Engineer: The binder covers a patch of loops and short strands, rich in threonine, cysteine and arginine, on the Ada DNA repair metal-binding domain-containing protein from Alphaproteobacteria.

The target sequence is MFEAELDDARWAQVQSRDRAADGRFWCVVATTRIYCRPSCPARPHRRNVSFHDSLASARATGARACKRCDPDAA

The starting 86-residue minibinder is HNKRKGKKMLKKMIKLLKEGKEEEAEKIKDEILKFLEKQAGKPSAYEKAKKWFEKAGELNKDNYKKMDEDDADFFFDNLWDDVVMG

Predicted starting complex, target first:
């Protein structure tokens, strides 16, 4: 499976705010430098989101934890 | 009142950066920091807010230019929640 196809599936879970995805991956928003859980109520543009399999990966980008969705507790 | 005012200030800063007016944008950033310190009522808020802006521009100052209005609103909501609301 290409990463783009995986990203499409993950994006669909983000758009539905699927809580089952929480803890499975994290979203990093490149423009704001904030990382979130998939169920976060934020509305980032798809083009600015990268998907990460772990908190360590999301943190390694230098992004800060979202204060609204508490992704560290996912 | 105050959160909406802060969002307008951030959007003005971003517009100035897109126009290449870096010195004017820096002045607005400083105004935002002082505004947030006043809203929080504690001196530590200035440095916390400064770190939020430093992180956003740390690797690529062009990141501010790429923020659309939804990004700016989201960034400011997080900044406010961390710095003002604690």
């Amino acid at each position: 499976m290409f990463e783009a196809e995986l990203d499409d599936a993950r994006w669909a879970q983000v758009q539905s705010r699927d809580r089952a995805a929480d803890g499975r991956f994290w979203c990093v928003v490149a423009t704001t430098r904030i990382y979130c859980r998939p169920s976060c109520p934020a509305r980032p543009h798809r083009r600015n989101v990268s998907f990460h399999d772990s908190l360590a990966s999301a943190r390694a980008t230098g992004a800060r934890a979202c204060k609204r969705c508490d992704p560290d507790a996912a | 009142h105050n959160k909406r005012k802060g969002k307008k200030m951030l959007k003005k800063m971003i517009k100035l950066l897109k126009e290449g007016k870096e010195e004017e944008a820096e002045k607005i950033k400083d105004e935002i920091l002082k505004f947030l310190e006043k809203q929080a009522g504690k001196p530590s808020a200035y440095e916390k807010a400064k770190k939020w802006f430093e992180k956003a521009g740390e690797l690529n100052k062009d990141n501010y230019k790429k923020m659309d209005e939804d990004d700016a609103d989201f960034f400011f909501d997080n900044l406010w929640d961390d710095v003002v609301m604690g």

How do they meet?

Analyst: All structures here are computed, so every effect on binding is a prediction rather than a measurement. Binder helix 5 lies across target Thr31, Thr32, Ile34 and Cys66, and turns acidic side chains toward target Arg64, Lys67 and Arg68. Helix 3 reaches target Arg33, Ile34 and Arg64.

Engineer: Suppose the binder carries Leu59 to Ile, Asp77 to Glu and Asn78 to Gln. Does it become a poorer binder?

Analyst: Yes, a far poorer one in the prediction, so the start remains our baseline. In helix 5, Asp77 forms a salt bridge with target Arg68, while Asn78 rests on target Ile34 and Cys66 and hydrogen-bonds to the backbone of target Lys67. Loop residue Leu59 has no lasting contact. Longer side chains may spoil the fit, but the variant has no reliable placement, and no single edit can be blamed.

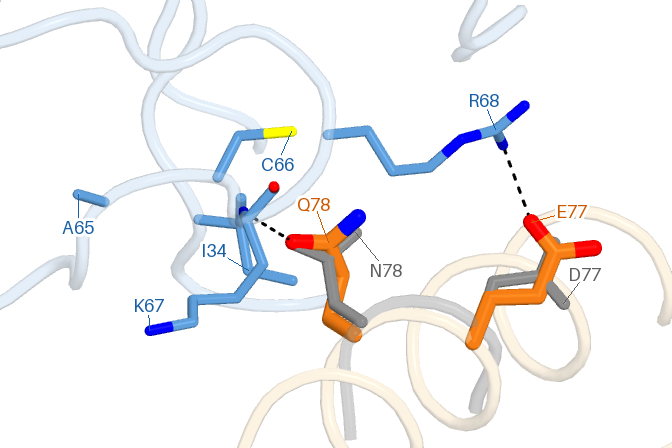
Binder Asn78 to Gln and Asp77 to Glu near target Ile34, Cys66, Lys67 and Arg68, with old side chains gray, new ones orange and target residues blue. Here and below, any dashes link polar atoms that lie close in one sampled model; only those that persist from model to model count as bonds in the text.

Engineer: How would binding shift with His1 to Ser and Asp77 to Ala?

Analyst: It is predicted to strengthen, and this variant becomes the baseline. Binder position 1, at the chain's tip, makes no consistent contact either way, and Ala77 gives up the salt bridge, only grazing target Arg68. The contacts don't explain the gain.

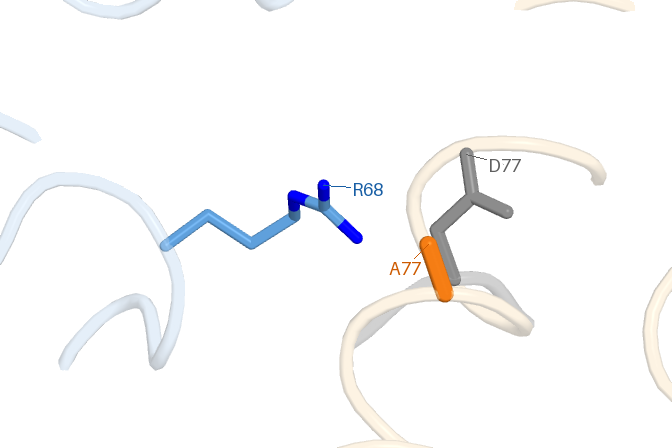
Binder Asp77 to Ala beside target Arg68.

Engineer: Is Trp52 to Asp, together with Asn78 to Asp, harmful or helpful to the complex?

Analyst: Very harmful, as modelled. In the starting design, Trp52 of helix 3 lies against target Ile34 and Arg64, and binder Asn78 also touches that isoleucine. The variant cannot be placed with confidence. Two new charges beside a nonpolar side chain could be costly, though their effects can't be separated.

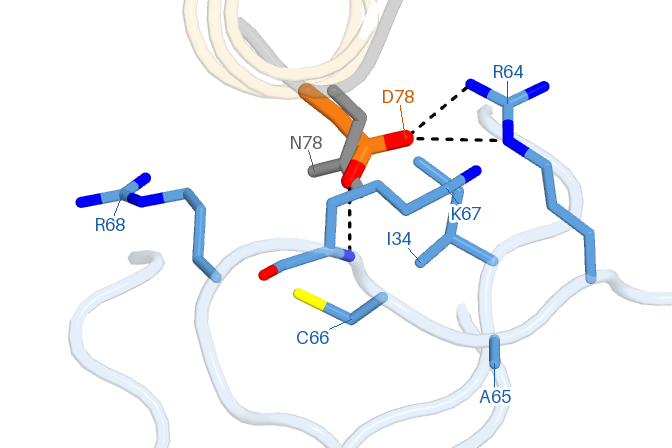
Binder Asn78 to Asp near target Ile34, Cys66 and Lys67.

Engineer: Does Lys55 to Ala give the target a stronger partner than the baseline?

Analyst: Yes, a stronger predicted partner, and the edit is kept. Lys55, in helix 3, holds a positive charge close to target Arg33. Alanine still touches target Arg64, and a backbone hydrogen bond to target Arg33 replaces a bond to target Gly62. Relief of repulsion plausibly outweighs two losses elsewhere: binder Glu58's salt bridge with target Arg33 and binder Asn63's hydrogen bond to target Thr31.

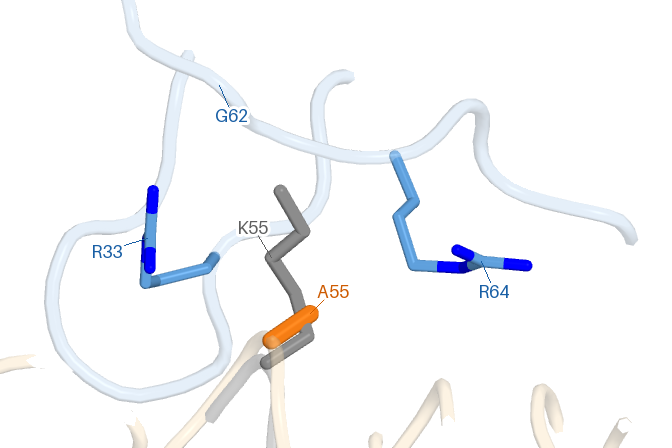
Binder Lys55 to Ala among target Arg33, Gly62 and Arg64.

Engineer: Relative to that baseline, would Met67 to Leu be expected to raise or lower binding?

Analyst: Lower it, most likely by a lot. Both side chains reach from a binder loop onto target Thr31 and Thr32, and binder Asn63 even gains contact with the former, so the contacts offer no clear cause. Branched leucine may fit less well than flexible methionine.

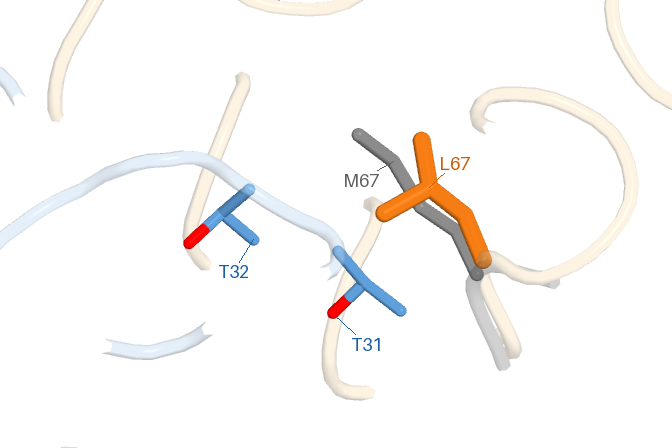
Binder Met67 to Leu beside target Thr31 and Thr32.

Engineer: Suppose Asp71 to His were present. Would that make a poorer binder?

Analyst: Yes, it is computed to be much poorer. Asp71, in helix 5, hydrogen-bonds to target Thr31 and sits against target Thr32. With histidine, no dependable bound arrangement emerges. The bulkier ring probably cannot reproduce the small carboxylate's hydrogen bonding.

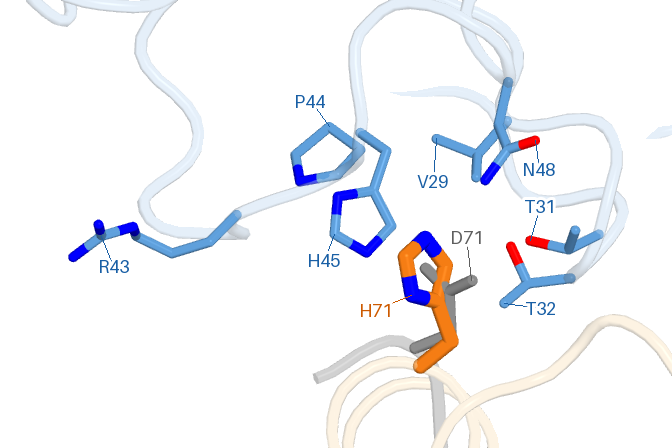
Binder Asp71 to His near target Thr31, Thr32 and Asn48.

Engineer: How would binding shift if the binder took on Ala56 to Arg?

Analyst: Little shift is predicted, and the baseline stays. Ala56, in helix 3, only brushes target Thr32 and Arg33, and arginine finds no stable partner. Binder Ala55 loses its contacts with target Arg33 and Arg64, apparently at little cost.

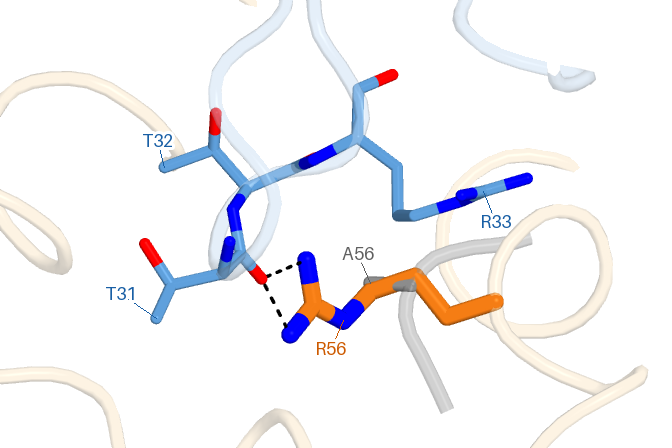
Binder Ala56 to Arg near target Thr31, Thr32 and Arg33.

Engineer: Is changing Ala77 back to Asp harmful or helpful?

Analyst: Neither; the prediction is roughly neutral, so alanine stays. The salt bridge with target Arg68 returns, perhaps only repaying the cost of taking both charges partly out of water. Removing this aspartate may therefore not be what drives the earlier gain.

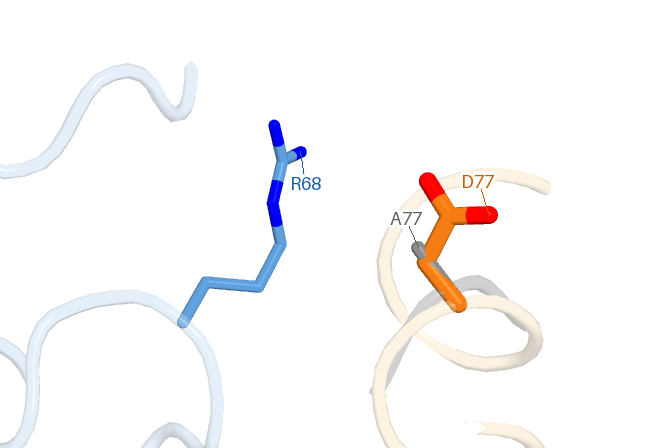
Binder Ala77 to Asp beside target Arg68.

Engineer: Does Phe74 to Val give the target a stronger partner?

Analyst: No, a far weaker one is expected. From helix 5, the Phe74 ring spans target Ile34, Cys36, Cys40, Ala42, Cys66 and Arg68. Of these, valine reaches only Ala42. It is still hydrophobic, but seems too short to cover this largely nonpolar patch.

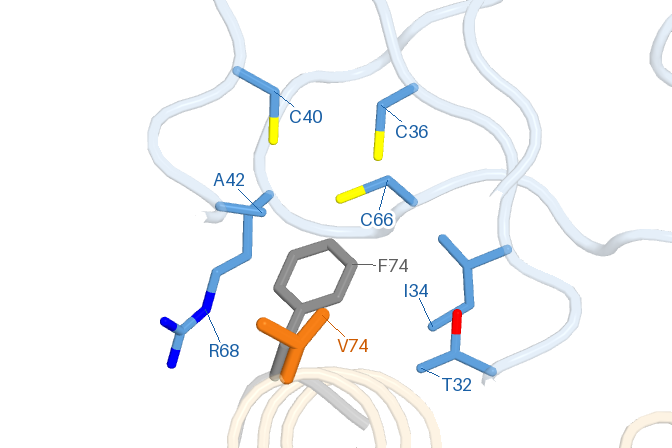
Binder Phe74 to Val among target Ile34, Cys36, Cys40, Ala42 and Cys66.

Engineer: Would Glu58 to Ile, Asp68 to Thr and Ala77 to Asp together raise or lower binding?

Analyst: They are predicted to raise it, and all three enter the baseline. In the binder's loops, Ile58 now grazes target Thr31 and Thr68 grazes target Arg47. Binder Asp77 regains its bridge to target Arg68. Target Thr32 gains binder Ala56 as a neighbor but loses binder Met67 and Asp71, and binder Ala55 drops its bond to target Arg33. Since restoring Asp77 alone is neutral, the loop edits probably contribute, though neither is isolated.

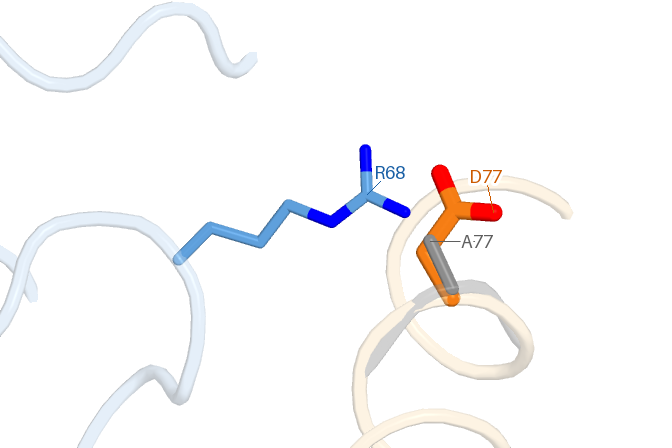
Binder Ala77 to Asp next to target Arg68.

Engineer: Suppose we add Phe75 to Trp. Is the binder poorer?

Analyst: Yes, poorer in the model. Either ring reaches from helix 5 to target Thr32. However, binder Trp52 loses target Ile34 and Lys67, and binder Ala55 loses target Arg64. The larger ring may tilt helix 3 away, and new contacts elsewhere with target Arg43 and Lys67 don't seem to compensate.

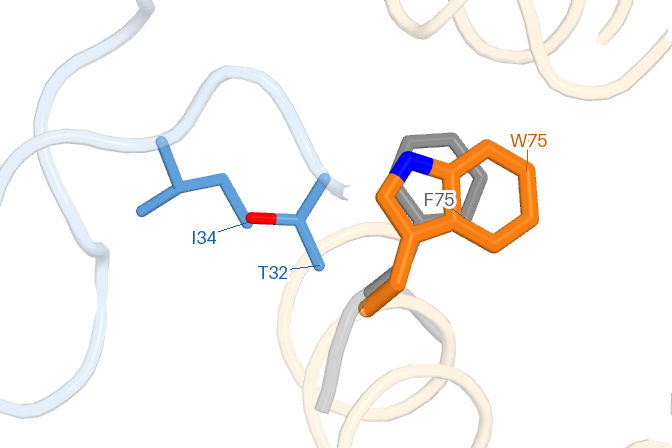
Binder Phe75 to Trp beside target Thr32 and Ile34.

Engineer: How would binding respond to Trp52 to Tyr?

Analyst: It is expected to weaken sharply. Tryptophan covers target Ile34, Arg64 and Lys67, whereas tyrosine keeps only the arginine, which binder Ala55 no longer touches. Contacts appear elsewhere with target His45 and Arg47, but the breadth of the double ring seems to matter more.

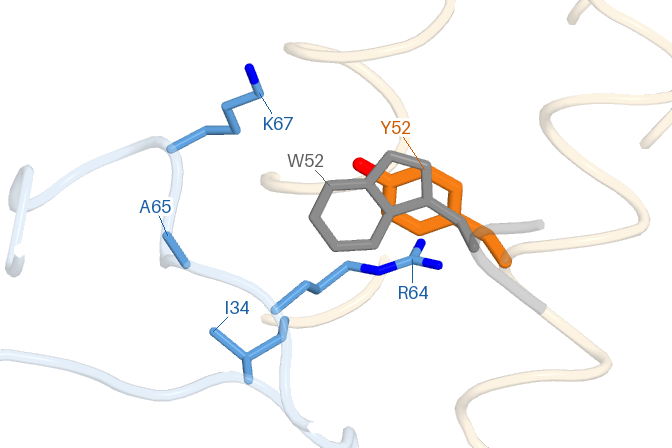
Binder Trp52 to Tyr among target Ile34, Arg64 and Lys67.

Engineer: Is Ala55 to Asp harmful or helpful to the complex?

Analyst: Roughly neutral, as computed, so it isn't kept. Aspartate forms a salt bridge with target Arg64, and binder Asn78 gains packing against target Lys67. Avoiding a positive charge here appears to count for more than supplying a negative one.

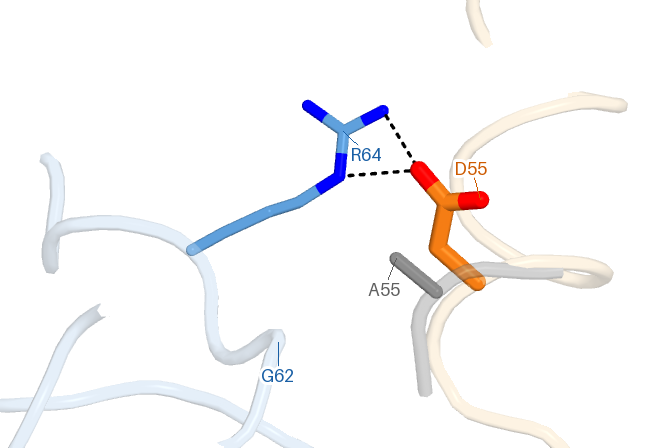
Binder Ala55 to Asp near target Gly62 and Arg64.

Engineer: Do Trp52 to Lys and Ile58 to Glu make a stronger partner than the baseline?

Analyst: No, a much weaker predicted partner. Neither new side chain holds on to the target, and binder Ala55 and Ala56 lose their packing on target Arg64 and Thr32, despite some contacts gained elsewhere. The edits aren't separated, but losing the ring and placing lysine near basic target residues is a plausible cause.

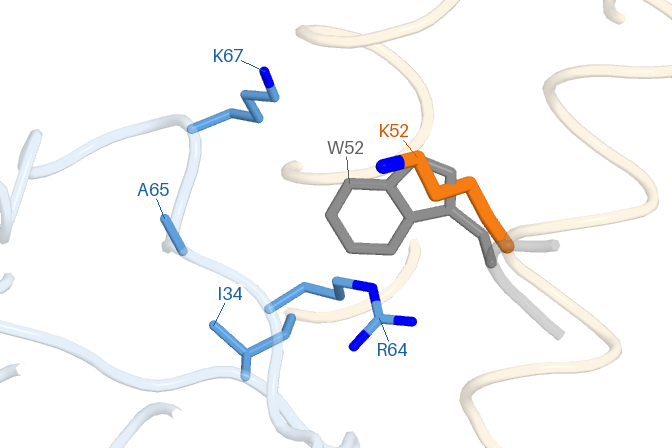
Binder Trp52 to Lys among target Ile34, Arg64 and Lys67.

Engineer: Would Lys66 to Thr, Phe74 to Glu and Asp82 to Asn be expected to raise or lower binding?

Analyst: Lower it greatly, by the prediction. In the baseline, the backbone of Lys66 in helix 4 bonds to target Asn48, and Asp82 in helix 5 pairs with target Lys67. The variant has no trustworthy pose. A charge replacing the ring on the nonpolar patch is a likely problem, though the other edits may add to it.

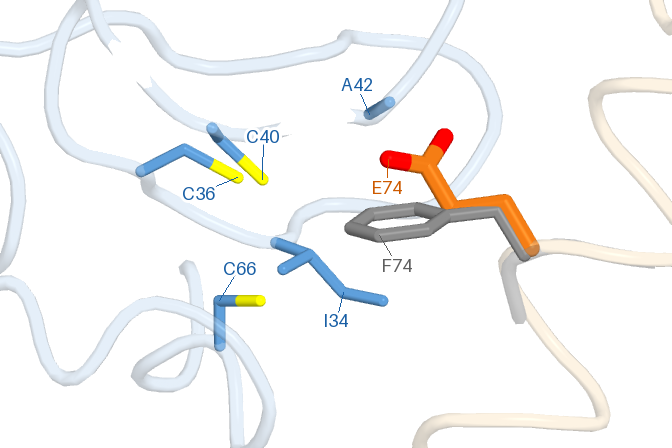
Binder Phe74 to Glu, with the variant laid onto the baseline's pose, near target Ile34, Cys36, Cys40, Ala42 and Cys66.

Engineer: Suppose Lys51 to Glu and Ala55 to Asp were both present. Would the binder be poorer?

Analyst: No, it is modelled as about equally good, and the baseline holds. Position 51, in helix 3, only skims target Arg64 with either charge, while binder Asp55 again bridges to that arginine. Extra negative charge here seems to add little.

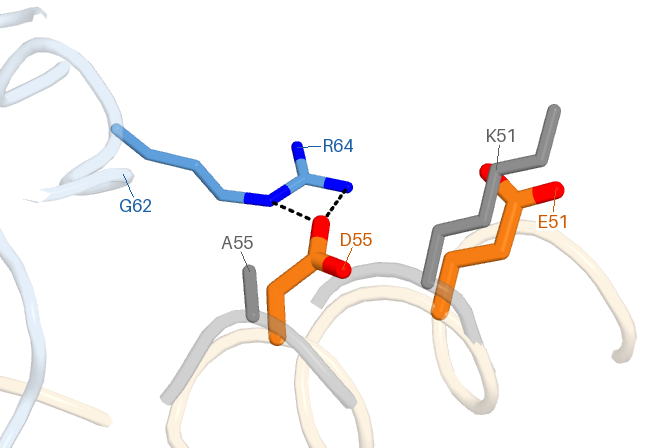
Binder Ala55 to Asp and Lys51 to Glu near target Gly62 and Arg64.

Engineer: How would binding shift with Asp77 to Tyr and Asp81 to Glu?

Analyst: No real shift is expected, so neither is kept. Both helix 5 salt bridges to target Arg68 disappear. Instead, tyrosine leans on that arginine, glutamate lies against target Lys67, and the backbone of binder Lys66 bonds to target Arg47. The new contacts may compensate, or the bridges may be worth little.

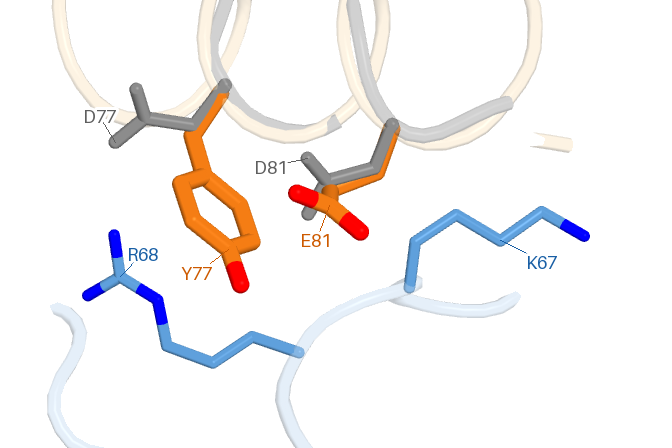
Binder Asp77 to Tyr and Asp81 to Glu beside target Lys67 and Arg68.

Engineer: Which design comes out best overall?

Analyst: The current baseline, which carries His1 to Ser, Lys55 to Ala, Glu58 to Ile and Asp68 to Thr, with Asp77 restored. It is predicted to be far better than the start, with a confidently modelled interface.

Its sequence is SNKRKGKKMLKKMIKLLKEGKEEEAEKIKDEILKFLEKQAGKPSAYEKAKKWFEAAGILNKDNYKKMTEDDADFFFDNLWDDVVMG

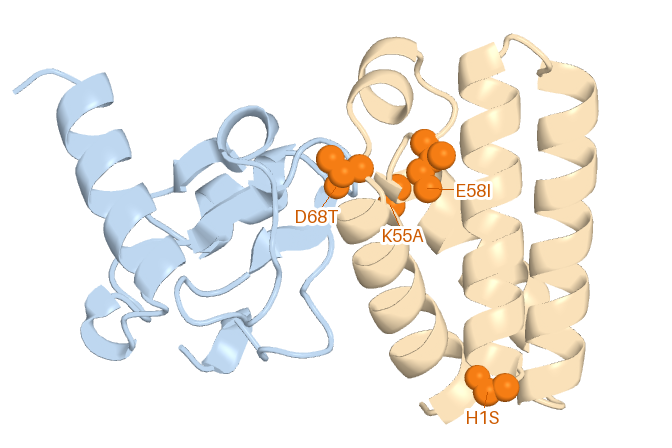
The whole final complex, with the target pale blue, the binder pale orange and side chains that differ from the start as orange spheres.

Engineer: What does this target want from a binder?

Analyst: The predictions favor two large aromatic anchors: binder Trp52 across target Ile34, Arg64 and Lys67, and binder Phe74 on target Ile34, Ala42 and the cysteine cluster. Around target Thr31 and Thr32, they prefer the binder's flexible Met67 to leucine, its hydrogen-bonding Asp71 to histidine, and its Phe75 to the bulkier tryptophan. Binder Asn78, which bonds to the target backbone, also looks worth keeping, although it changes only alongside other edits.

At binder position 55, they favor alanine or aspartate over lysine. Binder positions 51, 56, 77 and 81 appear more tolerant, and added salt bridges to the target's arginines bring no clear predicted gain by themselves. The things to avoid are shrinking or charging the anchors, reshaping the side chains that lie firmly against the threonines, and holding a positive charge against target Arg33.